The target was a bacterial KTSC domain-containing protein.

Target sequence: MEFPRSSVIKSADYDPEARTLDVTFRTDRRYTYFGVPDHVFDALVTASSAGEYFNTHIRDHYESERH

Starting nanobody, numbered sequentially along the chain: QVQLQESGGGLVQPGGSLRLSCAASGFALGEKALYWVRQAPEKGLEWVSTITRKRGTTYYKDSVKGRFTVSRDNAKNTLYLQMNSLKPEDAAQYYCAKRNDDSSLSNTNYEYSFYRGQGTQVTVSS

Computed backbone of the complex, before any changes:
């Protein structure tokens, strides 16, 4: 999933079975967020500002690992 | 140099058990989230289980919940997958894995960007 309007997020890939959200930032850093529910990913995709939604609802709310 | 080496596969009857091991070198297991993934002949790579680095939280594919248990022994730097009540659909080459480093920028499809070992074969037959 590409985010061409976001200055923060370049792309994200969600695996609903593994509940992993892989995020590539505009800096080309990559992170996996664990235990992310379907509705949180859906909200990120539909948010008016994906960067703001991410920072508010995802960044510090789920275990994560930088690649 | 990072290396992952799987072992413990074999031939088992339906309902049987196997314990897979993954010996890691070049990094401490507690520094990375670790995954078990599998691949059956002529099929894509399939996620099986995750254990997170910090809290050690475990996640499982729905079809293996209650039958498979992932664990790690940091003193031995070894990841395990205990597989009970094995079914024919579990037959596959099993790999332990970690995410590839982001500095190596492949620009290819990012899905399941895993560094993995050579794998170990699990065969389930009646």
């Amino acid at each position: 999933m590409e985010f061409p309007r976001s200055s923060v997020i370049k792309s994200a890939d969600y695996d609903p079975e593994a509940r992993t959200l892989d995020v590539t930032f505009r800096t080309d850093r990559r992170y996996t967020y664990f235990g992310v529910p379907d509705h949180v990913f859906d909200a990120l995709v539909t948010a008016s500002s994906a960067g703001e939604y991410f920072n508010t609802h995802i960044r510090d709310h789920y275990e994560s690992e930088r690649h | 140099q990072v290396q992952l080496q799987e072992s413990g596969g074999g031939l088992v009857q339906p309902g049987g058990s196997l314990r897979l091991s993954c010996a890691a070198s070049g990094f401490a297991l507690g520094e990375k989230a670790l995954y078990w993934v599998r691949q059956a002949p002529e099929k894509g790579l399939e996620w099986v289980s995750t254990i997170t680095r910090k809290r050690g939280t475990t996640y499982y594919k729905d079809s293996v919940k209650g039958r498979f248990t992932v664990s790690r022994d940091n003193a031995k730097n070894t990841l395990y997958l205990q597989m009970n009540s094995l079914k024919p659909e579990d037959a596959a080459q099993y790999y332990c894995a970690k995410r590839n480093d982001d500095s190596s920028l492949s620009n290819t499809n990012y899905e399941y960007s895993f560094y993995r070992g050579q794998g170990t074969q699990v065969t389930v037959s009646s």

Every structure and every verdict on binding here was computed rather than measured.

The first step made the change S106Q in the binder's CDR3, and predicted affinity held. Ser106 had only grazed the target's Arg30, and the longer glutamine found no lasting partner. With little to lose at this position, one polar side chain apparently served as well as the other. The starting design remained the baseline, the best design so far.

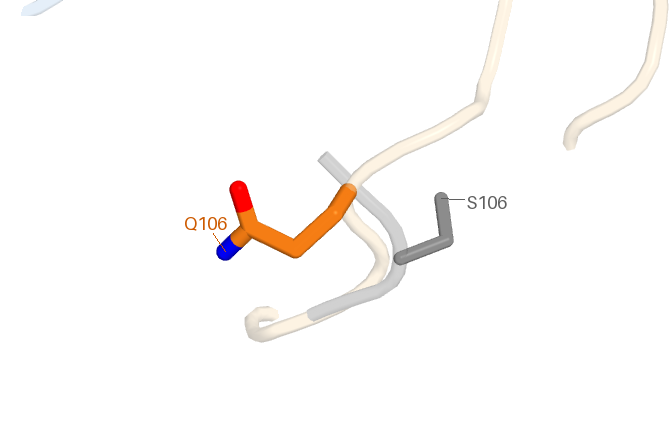
S106Q is shown with the old binder laid onto the new pose, the old side chain gray and the new one orange; target residues, otherwise blue, are too distant to be drawn. These views use one predicted model apiece and draw its polar contacts as dashes; the description keeps to bonds found in a majority of the models.

Checked in silico, Y35N with Y110R looked like a large downgrade. The binder's Tyr35 in CDR1 had brushed target Thr32 and Phe34, while Tyr110 in CDR3 had rested against target Arg30. The variant could not be placed reliably. Losing two aromatic rings or setting arginine beside arginine could have been responsible, and the pair was dropped.

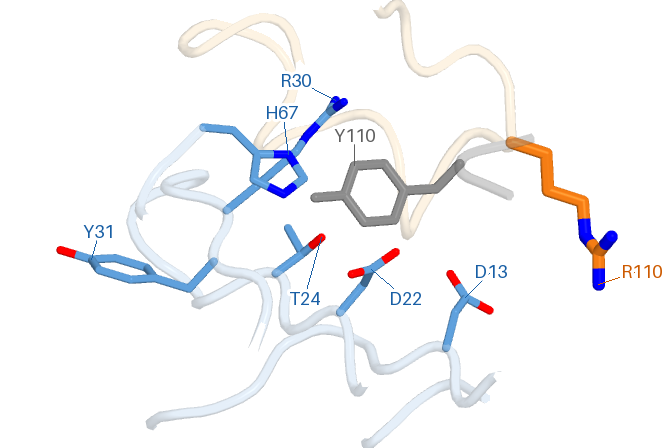
Y110R is laid onto the earlier pose, with target residues including Asp22, Arg30 and Tyr31.

The next step looked at R55K with D101R, and the predicted call was enhanced binding. In CDR2, Lys55 still lay against target Glu63, though without the backbone hydrogen bond seen with arginine. In CDR3, Arg101 touched target His67 as lightly as aspartate had. These contacts did not explain the gain, although added positive charge may have suited this acidic site. The pair entered the baseline.

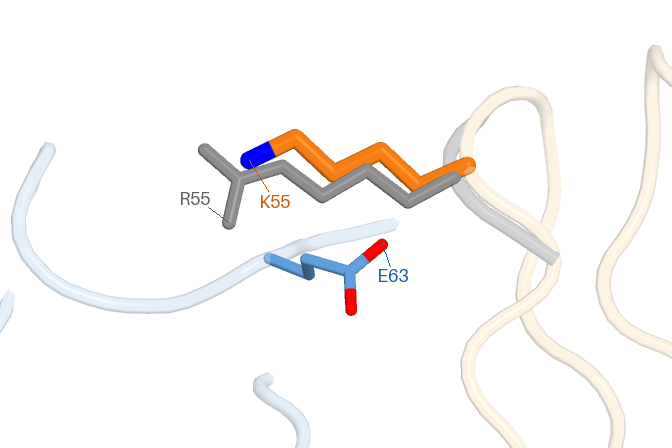
R55K is shown beside target Glu63.

Modelled engagement of the target by the R99I variant waned sharply. The binder's Arg99 in CDR3 had formed a salt bridge with target Asp22 and leaned on target His67. Isoleucine, shorter and nonpolar, could not supply that charge pair, which may be why no dependable pose emerged. The baseline kept arginine.

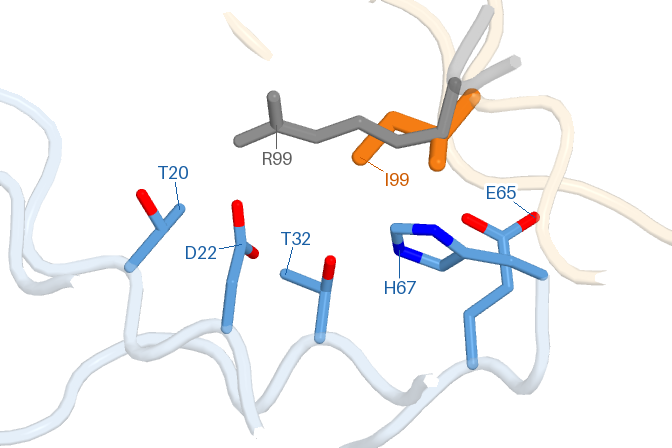
R99I is laid onto the earlier pose, near target Asp22, Thr32 and His67.

In the R99S variant, the computed bond with the target was far weaker than in the baseline. Serine was polar, but had neither the reach nor the charge to replace the bridge to target Asp22, and the pose was again uncertain. Polarity alone seemed insufficient, and the change was discarded.

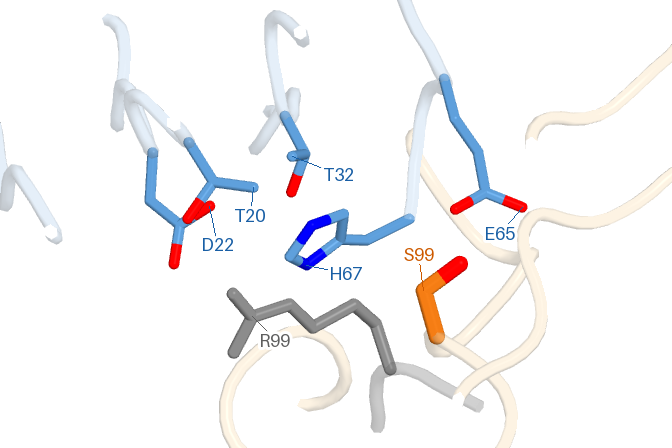
R99S is superimposed on the earlier pose, near target Asp22, Thr32 and His67.

T52A with R53K left the nanobody a much weaker predicted binder. In CDR2, Thr52 had nestled against target Phe34 and Glu63, hydrogen bonding to the latter, while Arg53 had lain along target Glu65. Alanine removed the hydroxyl, and lysine kept the charge but gave up arginine's broad, flat tip. With two changes and no trustworthy pose, neither could be blamed alone. Neither was kept.

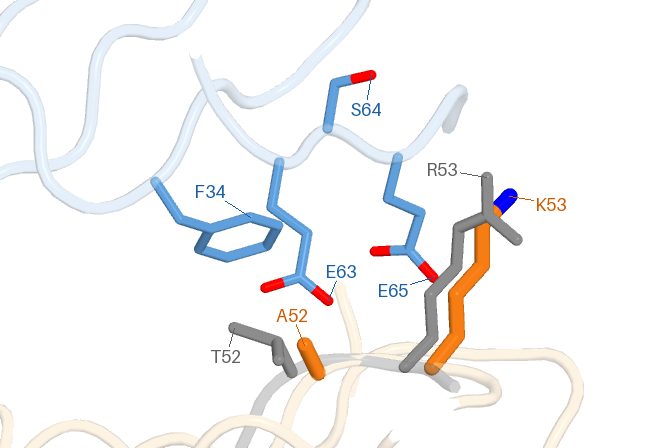
T52A and R53K appear with target Phe34, Glu63, Ser64 and Glu65.

As a result of T50D, predicted affinity fell steeply. The binder's Thr50 in CDR2 had sat against the ring of target Phe34, and the variant had no convincing placement. A carboxylate is costly to strip of water, and an aromatic surface probably offered little in return. Threonine stayed.

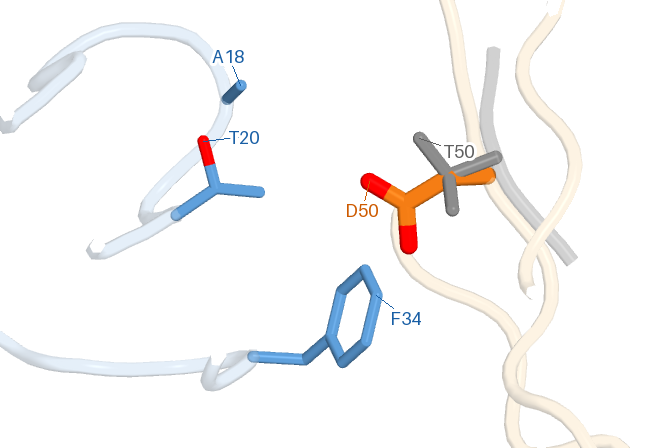
T50D appears with target Ala18, Thr20 and Phe34.

Checked computationally, E111L looked like an upgrade. Neither glutamate nor leucine at this CDR3 position held a steady contact with the target. Elsewhere, binder Arg99 gained a hydrogen bond to target Thr32, and binder Asp62 gained a backbone hydrogen bond to target Glu17, although this brought like charges close. The benefit was presumably indirect, through a resettled loop or less negative charge near an acidic surface. Leu111 joined the baseline.

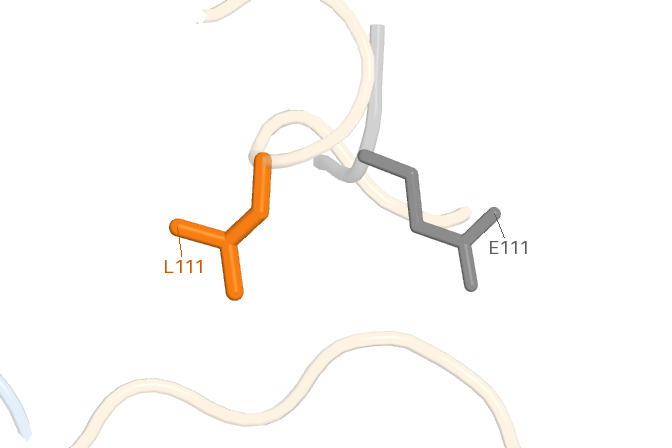
E111L is shown with no target residue near enough to be drawn.

For E31R with Y110G, the predicted call was greatly reduced binding. Position 31 in CDR1 skimmed target Glu65 both before and after. In the current baseline, binder Tyr110 pressed against target Asp15 and hydrogen bonded to it, and glycine did neither. Binder Lys55 gained a backbone hydrogen bond to target Glu63, while binder Asp62 lost its own to target Glu17. The missing tyrosine seemed the likelier cause, though it was not isolated, and the baseline stood.

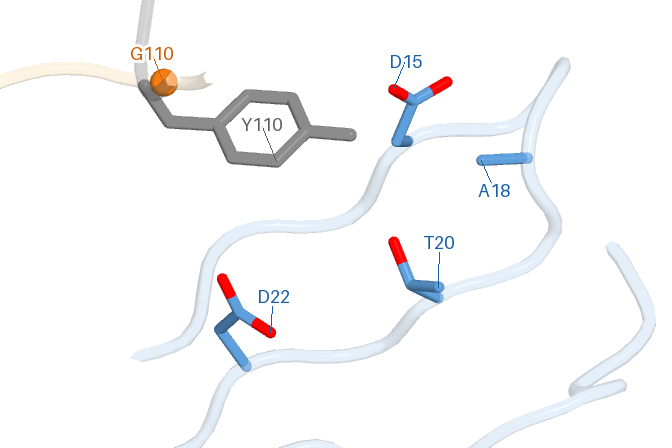
Y110G appears with target Asp15, Ala18, Thr20 and Asp22.

Predicted engagement by the variant carrying Y35Q and Y110H waned markedly. Gln35 lost tyrosine's light touches on target Thr32, Phe34 and Glu65. His110 still met target Asp15 but made no hydrogen bond, perhaps because its smaller ring lacked the reach. The binder's Arg53, Tyr59 and Asp62 also lost contacts with target Glu65, Phe34 and Glu17, respectively. Both changes were set aside.

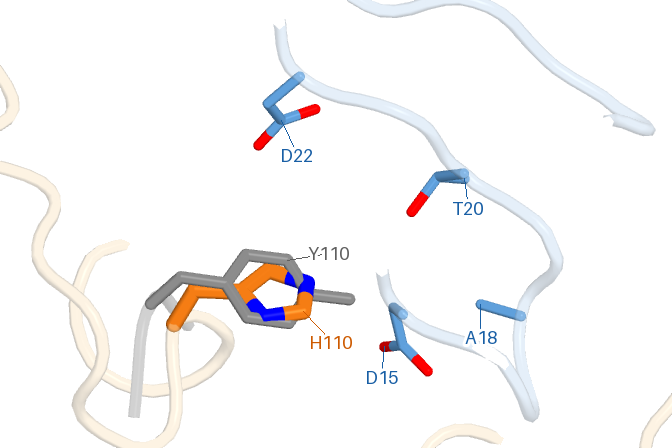
Y110H is shown among target Asp15, Ala18, Thr20 and Asp22.

In the variant with L105Q and Y110E, the modelled bond was far weaker than in the baseline. Gln105 gave up a faint contact with target Arg30, and Glu110 no longer held target Asp15, plausibly because the two acids repelled each other. Hydrogen bonds from binder Asp62 to target Glu17 and from binder Arg99 to target Thr32 also disappeared. The baseline was unchanged.

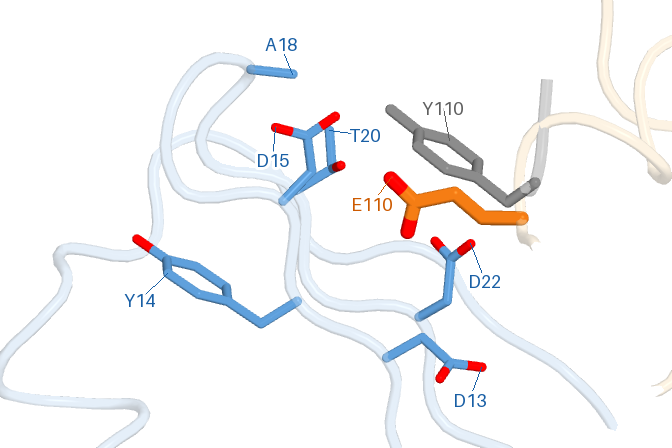
Y110E is shown with target residues including Asp13, Asp15 and Asp22.

Y35K with R99N left the nanobody a far weaker binder in the prediction. Neither new side chain kept a steady contact, so Arg99's links to target Asp22, Thr32 and His67 were all gone. The pose shifted, and binder Tyr110 and Asp62 lost their hydrogen bonds to target Asp15 and Glu17. This fitted an anchoring role for Arg99, although Lys35 may have contributed. The pair was not carried forward.

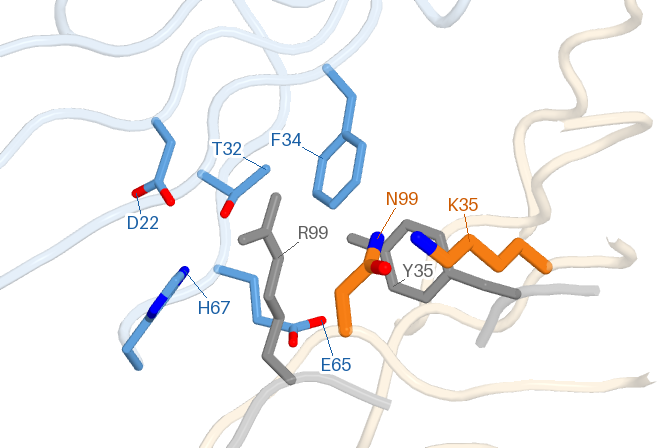
R99N and Y35K appear with target Asp22, Thr32, Phe34, Glu65 and His67.

As a result of Y59T and S103T, expected affinity decreased. The binder's Tyr59 in CDR2 had covered target Phe34 and Gly35, whereas the smaller threonine merely brushed target Ala18. In CDR3, Thr103 lacked the backbone hydrogen bond to target Arg30 seen with serine. Target Glu63 gained backbone hydrogen bonds with binder Lys54 and Lys55 but lost its bond to binder Thr57. The new bonds apparently did not offset the losses, and both changes were dropped.

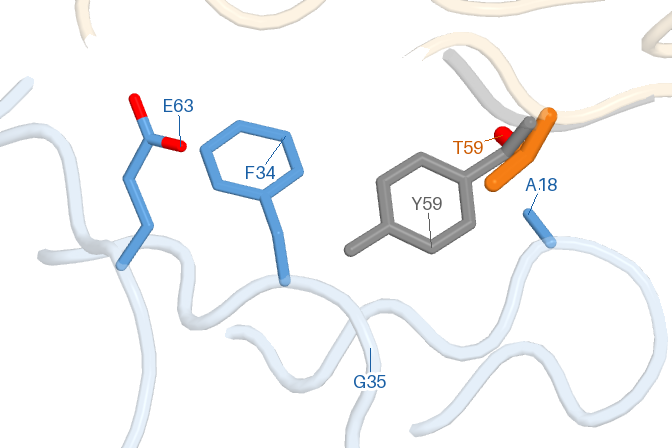
Y59T appears with target Ala18, Phe34, Gly35 and Glu63.

Checked in silico, E31T with R99K looked like a severe downgrade. Lys99 preserved the salt bridge to target Asp22 and the contact with target His67, but not the hydrogen bond to target Thr32. Thr31 lost a glancing contact with target Glu65. Binder Arg53 and Asp62 also lost contacts, while Lys55 gained a backbone hydrogen bond. Arginine's ability to bond in several directions may have mattered beyond its charge, but E31T could have shared the blame. The baseline stayed as it was.

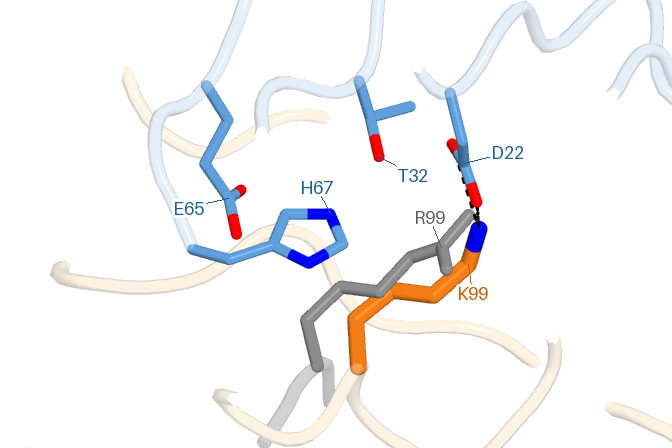
R99K is shown with target Asp22, Thr32, Glu65 and His67.

Another step looked at D102S with S104T, and the predicted call was essentially unchanged binding. Binder Asp102 had bridged to target Arg66 in the starting design, but in this baseline both CDR3 positions only grazed target Arg30, as did their replacements. Such marginal contacts probably left room for different small polar side chains. The changes were not adopted.

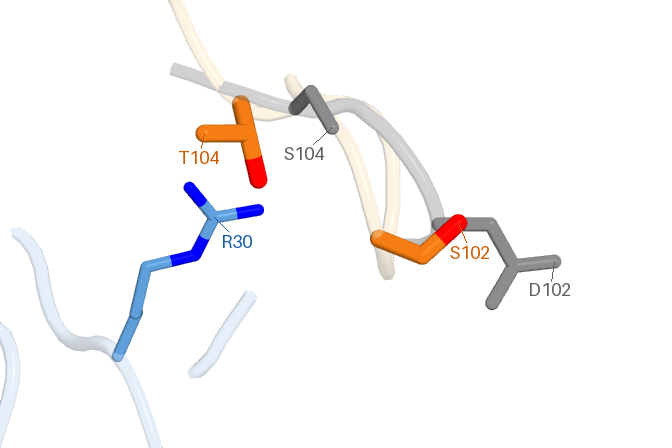
S104T and D102S are shown beside target Arg30.

Computed engagement by the variant with T50P and S103K fell away sharply. Binder Thr50 had rested on target Phe34, and binder Ser103 had made a backbone hydrogen bond to target Arg30. Proline may have distorted the CDR2 backbone, or lysine may have been repelled by that arginine, but there was no reliable pose to support either reading. Both were discarded.

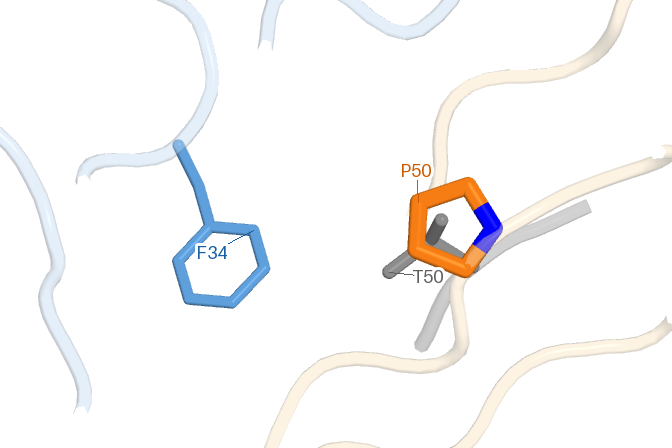
T50P is laid onto the earlier pose beside target Phe34.

In the variant with K32R and K54R, the predicted bond with the target was stronger than in the baseline. Lys32 in CDR1 had scarcely reached target Glu65, whereas Arg32 settled against it and formed a salt bridge. Position 54 in CDR2 had no lasting contact with either side chain. Arginine's longer reach at position 32 was therefore the likelier explanation, though the changes were not tested separately. Both entered the baseline.

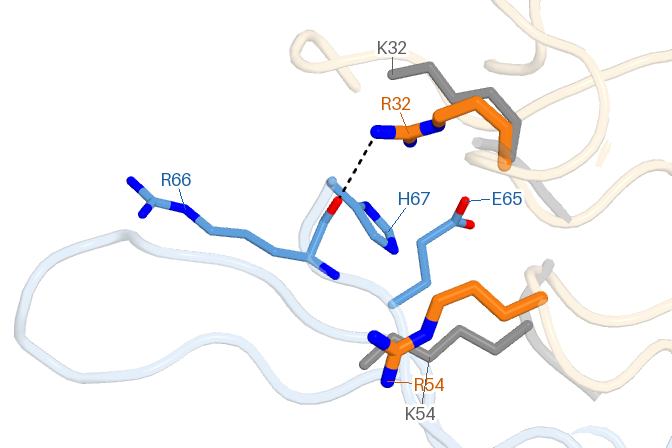
K32R and K54R appear with target Glu65, Arg66 and His67.

That baseline was the best design overall. It carried K32R, K54R, R55K, D101R and E111L, had a confidently modelled interface, and ranked far above the start in predicted binding.

Final sequence: QVQLQESGGGLVQPGGSLRLSCAASGFALGERALYWVRQAPEKGLEWVSTITRRKGTTYYKDSVKGRFTVSRDNAKNTLYLQMNSLKPEDAAQYYCAKRNRDSSLSNTNYLYSFYRGQGTQVTVSS

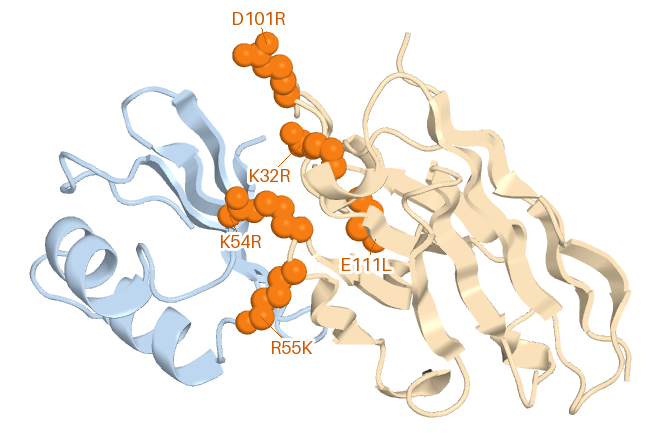
The whole final complex is shown with the target pale blue, the binder pale orange and the side chains that differ from the start as orange spheres.

The predictions favored a binder that met this target's acidic residues with positive charges and hydrogen bond donors. Arginine at binder position 99 engaged target Asp22, Thr32 and His67, and every variant without it fared far worse, even the one carrying lysine. Binder Arg32 and Arg53 met target Glu65, Lys61 paired with target Glu17, and Thr52 and Thr57 hydrogen bonded to target Glu63. Tyrosine was favored at position 110 against target Asp15, although its replacements always came with a second change.

Around target Phe34, the predictions favored uncharged, close-fitting binder residues: small Ala33, Thr50 and Thr52, and aromatic Tyr59. Framework Trp47 added packing against target Glu17 and Ala18. Binder positions 102, 104 and 106 tolerated the polar replacements tried, and the steps that removed acids at 101 and 111 improved predicted binding. The predictions argued against placing an acid beside target Phe34 or Asp15, trading away the interface tyrosines, or assuming that any positive residue could stand in for Arg99.